The target was the small subunit of acetolactate synthase from Chloroflexota.

Target sequence: MVGMLVENYPGVLSQVIRLFSRKGYNIQSVAVDTTDNPDITRITIITYGDEMAAQFILRQLHKQVAVIAAKLLDRSSCVQRGLVMVKLASDTKEKRDEIIQVVNIFRGQIVDINQECLTVSITGDLEKIEAFIKLAEHFGILEIVQSGIVALDRGKTTIFDNN

Starting nanobody, numbered sequentially along the chain: QVQLQESGGGLVQAGGSLRLSCAVSGIILSKYFHYWYRQAPGKQRELVAIITPSGSPLYADSAKGRFTISRDNTKNTVYLQMDNLKPEDTAVYYCNARYEGVQYWGQGTQVTVSS

Predicted complex (target, then binder):
Amino acid sequence: MVGMLVENYPGVLSQVIRLFSRKGYNIQSVAVDTTDNPDITRITIITYGDEMAAQFILRQLHKQVAVIAAKLLDRSSCVQRGLVMVKLASDTKEKRDEIIQVVNIFRGQIVDINQECLTVSITGDLEKIEAFIKLAEHFGILEIVQSGIVALDRGKTTIFDNN
Amino acid sequence: QVQLQESGGGLVQAGGSLRLSCAVSGIILSKYFHYWYRQAPGKQRELVAIITPSGSPLYADSAKGRFTISRDNTKNTVYLQMDNLKPEDTAVYYCNARYEGVQYWGQGTQVTVSS
Repeated sequence: MVGMLVENYPGVLSQVIRLFSRKGYNIQSVAVDTTDNPDITRITIITYGDEMAAQFILRQLHKQVAVIAAKLLDRSSCVQRGLVMVKLASDTKEKRDEIIQVVNIFRGQIVDINQECLTVSITGDLEKIEAFIKLAEHFGILEIVQSGIVALDRGKTTIFDNN
Repeated sequence: QVQLQESGGGLVQAGGSLRLSCAVSGIILSKYFHYWYRQAPGKQRELVAIITPSGSPLYADSAKGRFTISRDNTKNTVYLQMDNLKPEDTAVYYCNARYEGVQYWGQGTQVTVSS
């Protein structure tokens, strides 16, 4: 998982993403938004690959003029969150009741309901989201959308530290 | 043509203060990110401070509480106020301006802090 701060100008996201595609690294997740400073954008990228690939990407990011800071975010030292919404087929009362029980176990929310389907929202770390998606496959996923993953180091350490 | 020129470096005793200036020509100061870097002999260049287009400062850990970055748009100048200087602050200090993937560097000014 790679976190970075970049200068916020038109085309900066394309510059960053192109680095991953040019090197053949497949991106699993991207989360992008401004920080409390509107001139600065936070990007969190999860890529498929090993630690050697992640270190190479990090070195390449530090060469980009627009990159203010970049680091590998370690799961053991970070808090992470994402949101998933899943539209589930629910054509019987029994199936609908089972879905509601599972959603309650995951401490999720029903955000839309009709006689044919339910839309469910789950917030959590990557592991919780993946676990819910696997379970939801048994009910029949009509549609799924995810926010991507955001992460912060625990404690007082910031991404600007150690860069 | 864009030019950045640092000044205000020199020799100072530990605990002393200096104010570095970066005179900028050829750009509108408030459109750019302005950086101060430093490089000690035999070490890699390290970030000291940033002032963003909106005027918000950011500091490296080594600078927090001792250094203040600022700018004067009417004089087209970026400043680094350095207080409570230590021998480990001895380095060549560089200003840098960045906008939309383009950057400009100054030539550097020497700061030497004696014990």

All structures and outcomes here are computed predictions, untested by experiment.

The first round tried R98P in the binder's CDR3, where Arg98 lay against target Glu7 and Val65 and hydrogen-bonded to the Val65 backbone. The predicted effect on binding was severely detrimental. No reliable complex emerged, probably because proline lacks arginine's reach and hydrogen-bond donors and restricts the loop.

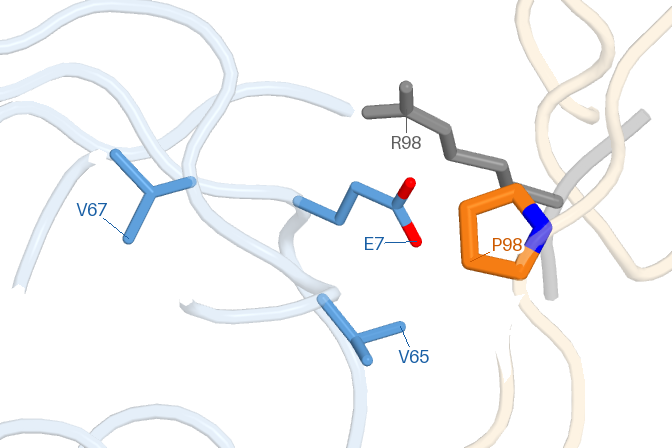
R98P near target Glu7, Val65 and Val67, with the old side chain gray, the new one orange and the target's residues blue. These views use one predicted model apiece and draw its polar contacts as dashes; the text counts only contacts that most of the models share.

Round two combined T52N+Y59I in CDR2. Binder Thr52 hydrogen-bonded to target Asn37 and Asp39 and nestled against Asp39 and Ile40, while Tyr59 only grazed target Phe160. This variant was expected to bind far less avidly than the starting design. It had no dependable placement. Losing threonine's compact mix of hydroxyl and methyl was a plausible cause, though neither mutation was tested alone.

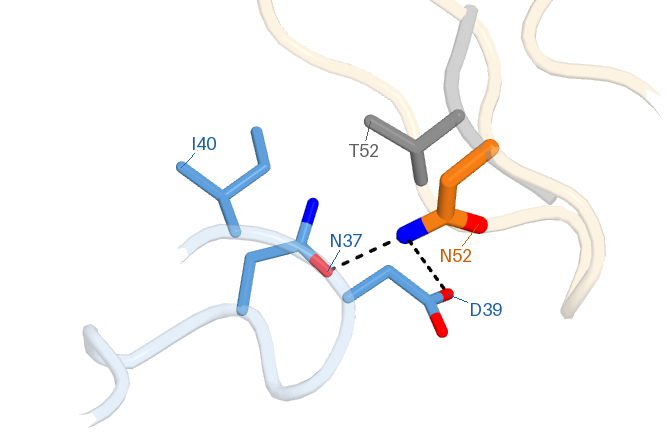
T52N beside target Asn37, Asp39 and Ile40.

Next, S56G removed a CDR2 side chain that lightly brushed target Asn37. It seemed favorable to modelled binding, and the variant became the working design. Gly56 remained marginal, but binder Ile50 now met target Ile68, and binder Leu58 reached target Phe160. Glycine's flexibility may have let neighboring hydrophobic residues settle closer.

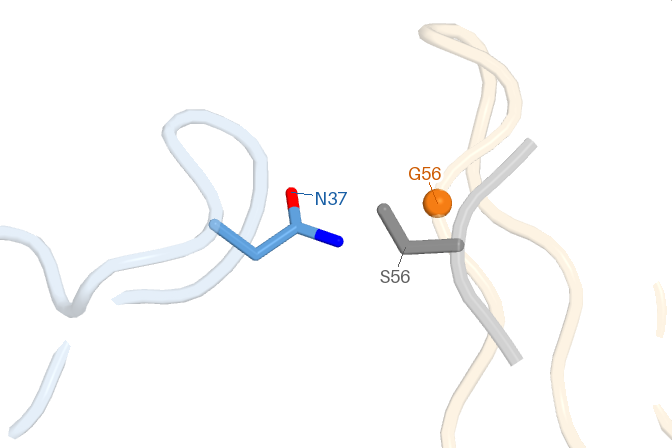
S56G near target Asn37.

Round four made Y59L, replacing the binder tyrosine at the edge of target Phe160. The complex was predicted to form about as readily, and the working design was unchanged. Leucine made equally little contact, suggesting that the interface did not rely on this side chain.

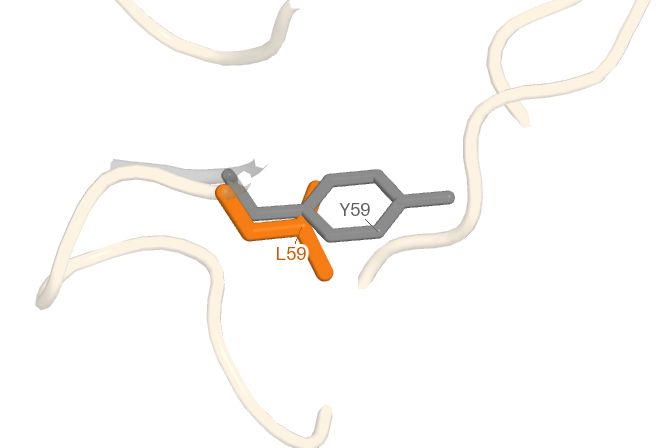
Y59L, with no target residue close enough to be drawn.

Round five paired S54A+L58Y in CDR2. Binder Ser54 hydrogen-bonded to target Asp39 through both side chain and backbone, and Leu58 rested on target Ile40 and Phe160. The pair weakened predicted binding and was dropped. Ala54 kept only the backbone bond, while Tyr58 retained leucine's partners and added target Asn37. The missing hydroxyl at 54 or the bulkier ring at 58 could have been responsible.

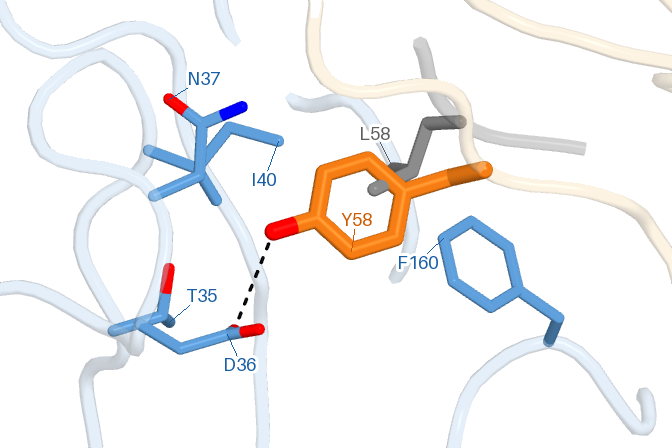
L58Y among target Thr35, Asp36, Asn37, Ile40 and Phe160.

In round six, I50Y+E100L changed binder Ile50, which touched target Ile68, and CDR3's Glu100, which leaned on target Tyr9. The computed effect was strongly detrimental, so neither was kept. The binder could not be placed with confidence. Tyrosine may have crowded a space suited to isoleucine, but Leu100 could also have contributed.

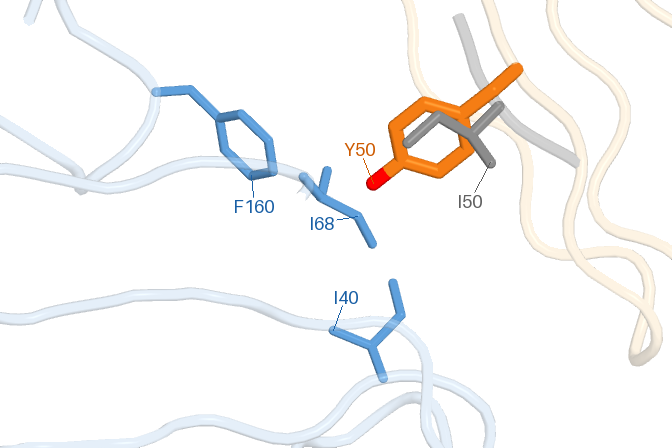
I50Y near target Ile40, Ile68 and Phe160.

CDR1 came next, with F33W+Y35I. Binder Phe33 lay against target Glu7 and Asp39, and Tyr35 hydrogen-bonded to Glu7. By prediction, the variant should bind much less avidly than the working design, and it was discarded. No convincing arrangement was found. Isoleucine cannot replace tyrosine's hydrogen bond and tryptophan needs more room, so either might have unsettled the contact with Glu7.

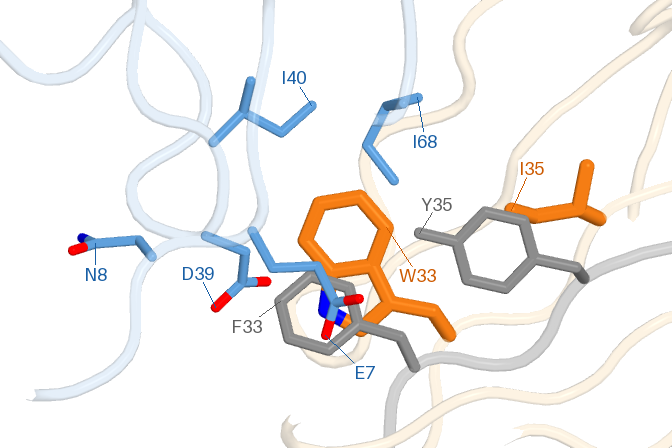
F33W+Y35I near target Glu7, Asn8, Asp39, Ile40 and Ile68.

Round eight introduced Y59F+E100R at binder positions that skimmed target Phe160 and rested on target Tyr9, respectively. The pair appeared inconsequential for predicted binding and was not adopted. Both contacts persisted. Tolerance of the charge reversal suggested that position 100 mainly offered Tyr9 a long side chain to lie against.

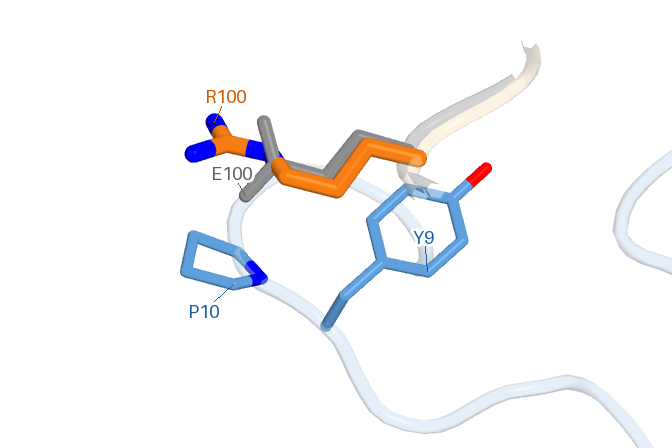
E100R beside target Tyr9 and Pro10.

Round nine tested S54N+V102W, replacing the binder serine bonded to target Asp39 and a CDR3 valine with no consistent target contact. The modelled complex formed more readily, and both mutations entered the working design. Asn54 kept both kinds of bond to Asp39, packed against it and added a hydrogen bond to target Asn37, whereas Trp102 only brushed target Val65. The amide's extra bonding offered the clearer explanation, although the two contributions were not separated.

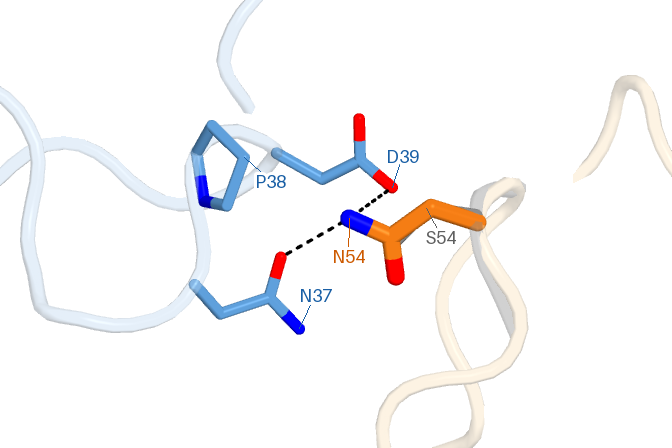
S54N beside target Asn37, Pro38 and Asp39.

Round ten made T52Q alone, at the binder threonine tucked among target Asn37, Asp39 and Ile40. It sharply weakened predicted binding and was set aside. The complex lost any well-defined arrangement. Glutamine can also hydrogen-bond, so the site probably required threonine's short, branched shape as well as its polarity.

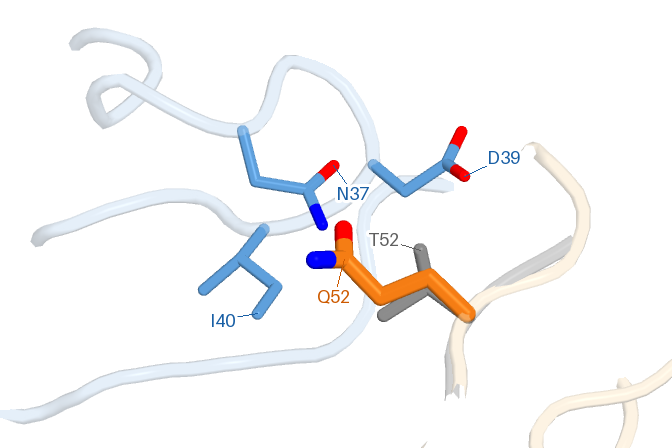
T52Q, laid onto the earlier design's pose, near target Asn37, Asp39 and Ile40.

I50L followed, reshaping the binder side chain against target Ile68. Its predicted effect was neutral, and Ile50 stayed. Leucine preserved the contact, as might be expected for a hydrophobic residue of equal size. Binder Asp61 no longer sat close to the like-charged target Asp161, but this brought no evident gain.

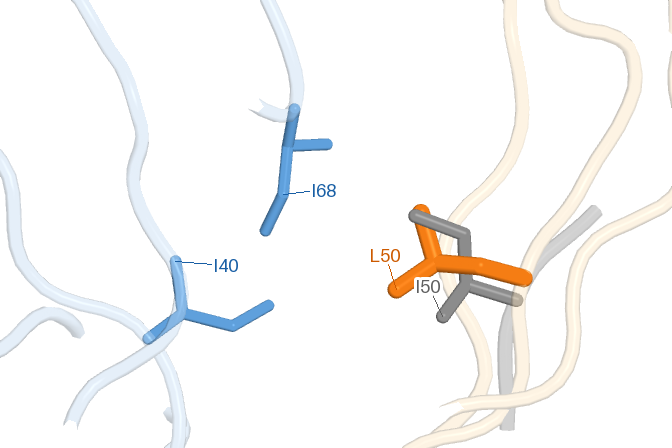
I50L near target Ile40 and Ile68.

Round twelve tried R98K, at the binder arginine touching target Glu7 and Val65. This variant was expected to bind more avidly, and it became the working design. Lys98 made the same contacts, including the hydrogen bond to the Val65 backbone, so these did not explain the gain. Its slimmer charged tip may simply have fitted better.

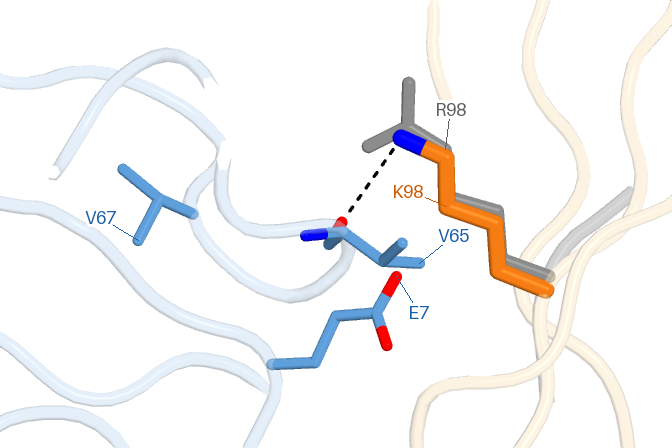
R98K near target Glu7, Val65 and Val67.

In round thirteen, G101E added a side chain to the CDR3 glycine whose backbone hydrogen-bonded to target Tyr9. It seemed unfavorable to computed binding and was left out. Glu101 touched target Gln15, but the Tyr9 bond disappeared, as did the contact between binder Lys98 and target Glu7. The side chain had probably displaced the loop.

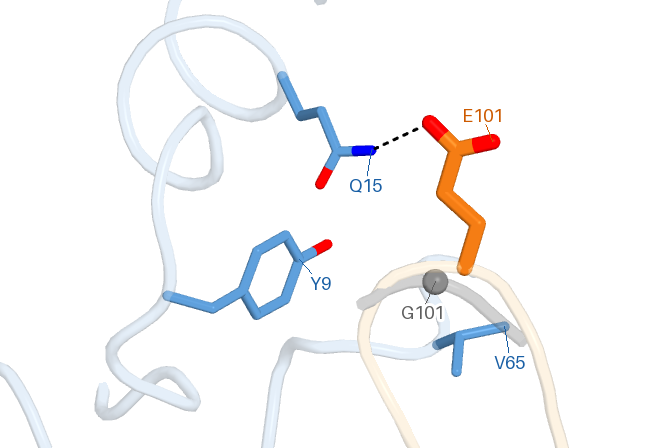
G101E near target Tyr9, Gln15 and Val65.

Round fourteen applied L58Y+K98R to the binder leucine on target Ile40 and Phe160 and the lysine on target Glu7 and Val65. The complex was predicted to form far less readily, and the working design stood. Arg98 kept lysine's contacts and Tyr58 again reached target Asn37, but binder Ile50 lost target Ile68. Undoing R98K likely accounted for part of the loss, and the larger ring may have disturbed nearby packing.

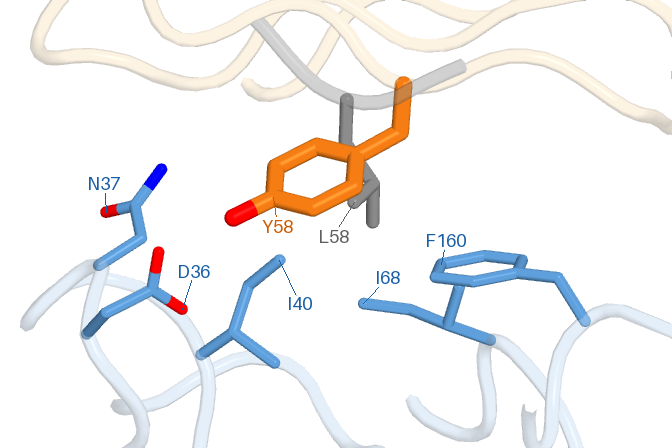
L58Y among target Asp36, Asn37, Ile40, Ile68 and Phe160.

Round fifteen combined N54E+E100R. Binder Asn54 bonded to target Asn37 and Asp39, and Glu100 lay on target Tyr9. Together the mutations weakened modelled binding, and neither was retained. Glu54 lost the side-chain hydrogen bonds and brought a negative charge beside Asp39, while Arg100 touched Tyr9 and also target Pro10. Since Arg100 had been tolerated in round eight, Glu54 was the likelier cause.

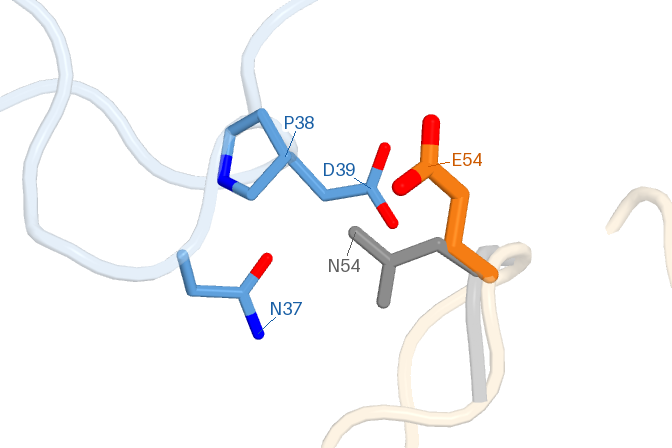
N54E beside target Asn37, Pro38 and Asp39.

Next came P53S, at the CDR2 proline pressed against target Asp39. Its effect on predicted binding was detrimental, so proline remained. Ser53 exchanged that packing for a backbone hydrogen bond to Asp39. The new bond apparently could not repay the loss of the ring's contact and rigidity.

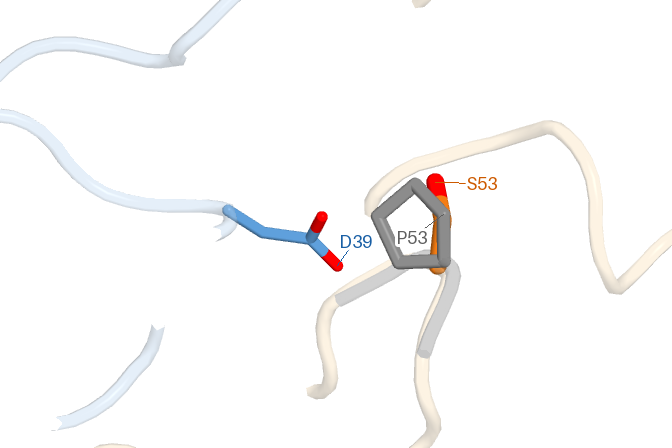
P53S beside target Asp39.

Round seventeen made G101R, again at the binder glycine bonded to target Tyr9. The variant was expected to bind far less avidly than the working design and was dropped. The Tyr9 bond vanished, binder Lys98 lost target Glu7, and Arg101 approached the positively charged target Arg18. With both glutamate and arginine disrupting the same contacts, bulk looked like the shared problem, probably compounded here by repulsion.

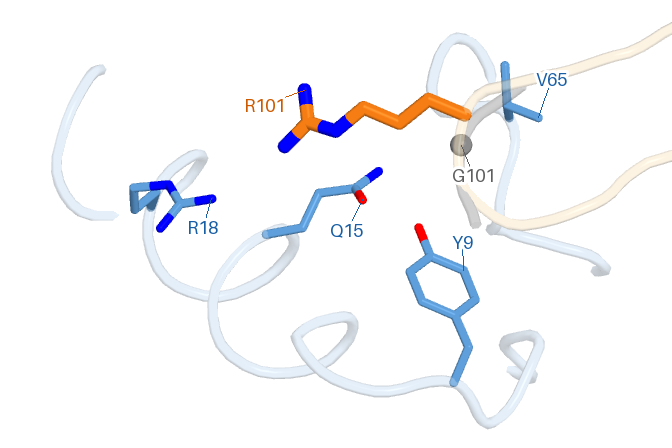
G101R near target Tyr9, Gln15, Arg18 and Val65.

Round eighteen paired T52K+K98L, replacing the binder's links to target Asn37, Asp39 and Ile40 and to target Glu7 and Val65. The pair seemed highly unfavorable to predicted binding and was not kept. No trustworthy complex resulted. Lysine was probably too long for position 52, and leucine could not supply the side-chain hydrogen bond at 98, though their individual costs were unknown.

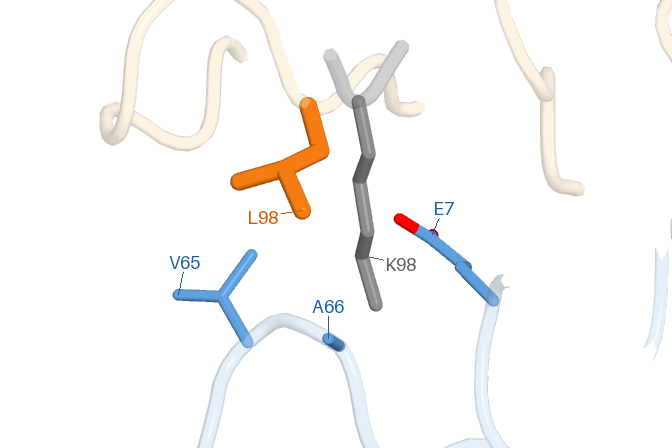
K98L, laid onto the earlier design's pose, near target Glu7, Val65 and Ala66.

The best design overall carried S54N+S56G+R98K+V102W. It had a confidently modelled interface and was predicted to bind far better than the starting nanobody.

Final sequence: QVQLQESGGGLVQAGGSLRLSCAVSGIILSKYFHYWYRQAPGKQRELVAIITPNGGPLYADSAKGRFTISRDNTKNTVYLQMDNLKPEDTAVYYCNAKYEGWQYWGQGTQVTVSS

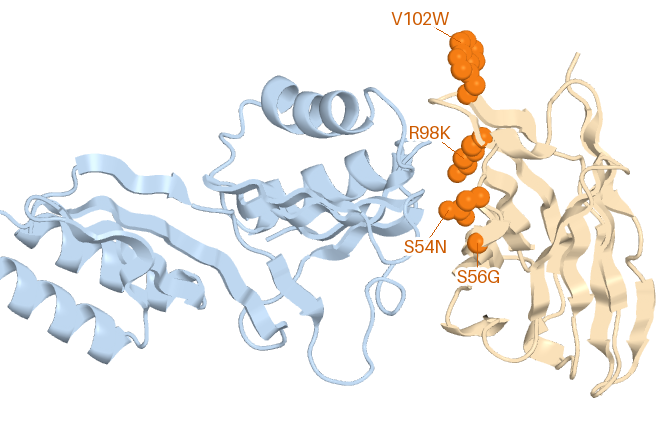
The final complex, with the target pale blue, the binder pale orange and side chains that differ from the start as orange spheres.

Against this target, the predictions favored a compact, polar CDR2 around target Asn37 and Asp39, with binder Thr52, Pro53, a neutral hydrogen-bonding Asn54 and a flexible Gly56. Beside it, they favored moderately sized hydrophobic binder residues: isoleucine or leucine at 50 for target Ile68, and Leu58 for target Ile40 and Phe160, the latter also touched by framework Leu47. Binder Phe33 and Tyr35, changed only together, appeared worth preserving against target Glu7.

In the binder's CDR3, the predictions preferred lysine at 98, reaching target Glu7 and Val65, and glycine at 101, bonding to target Tyr9. Trp102 was retained, though its own value was uncertain, and positions 59 and 100 allowed some variety. The predictions disfavored longer side chains at 52, serine at 53, proline at 98 and bulky charged residues at 101. On the weaker evidence of paired mutations, they also argued against tyrosine at 50 or 58 and a negative charge at 54, next to target Asp39.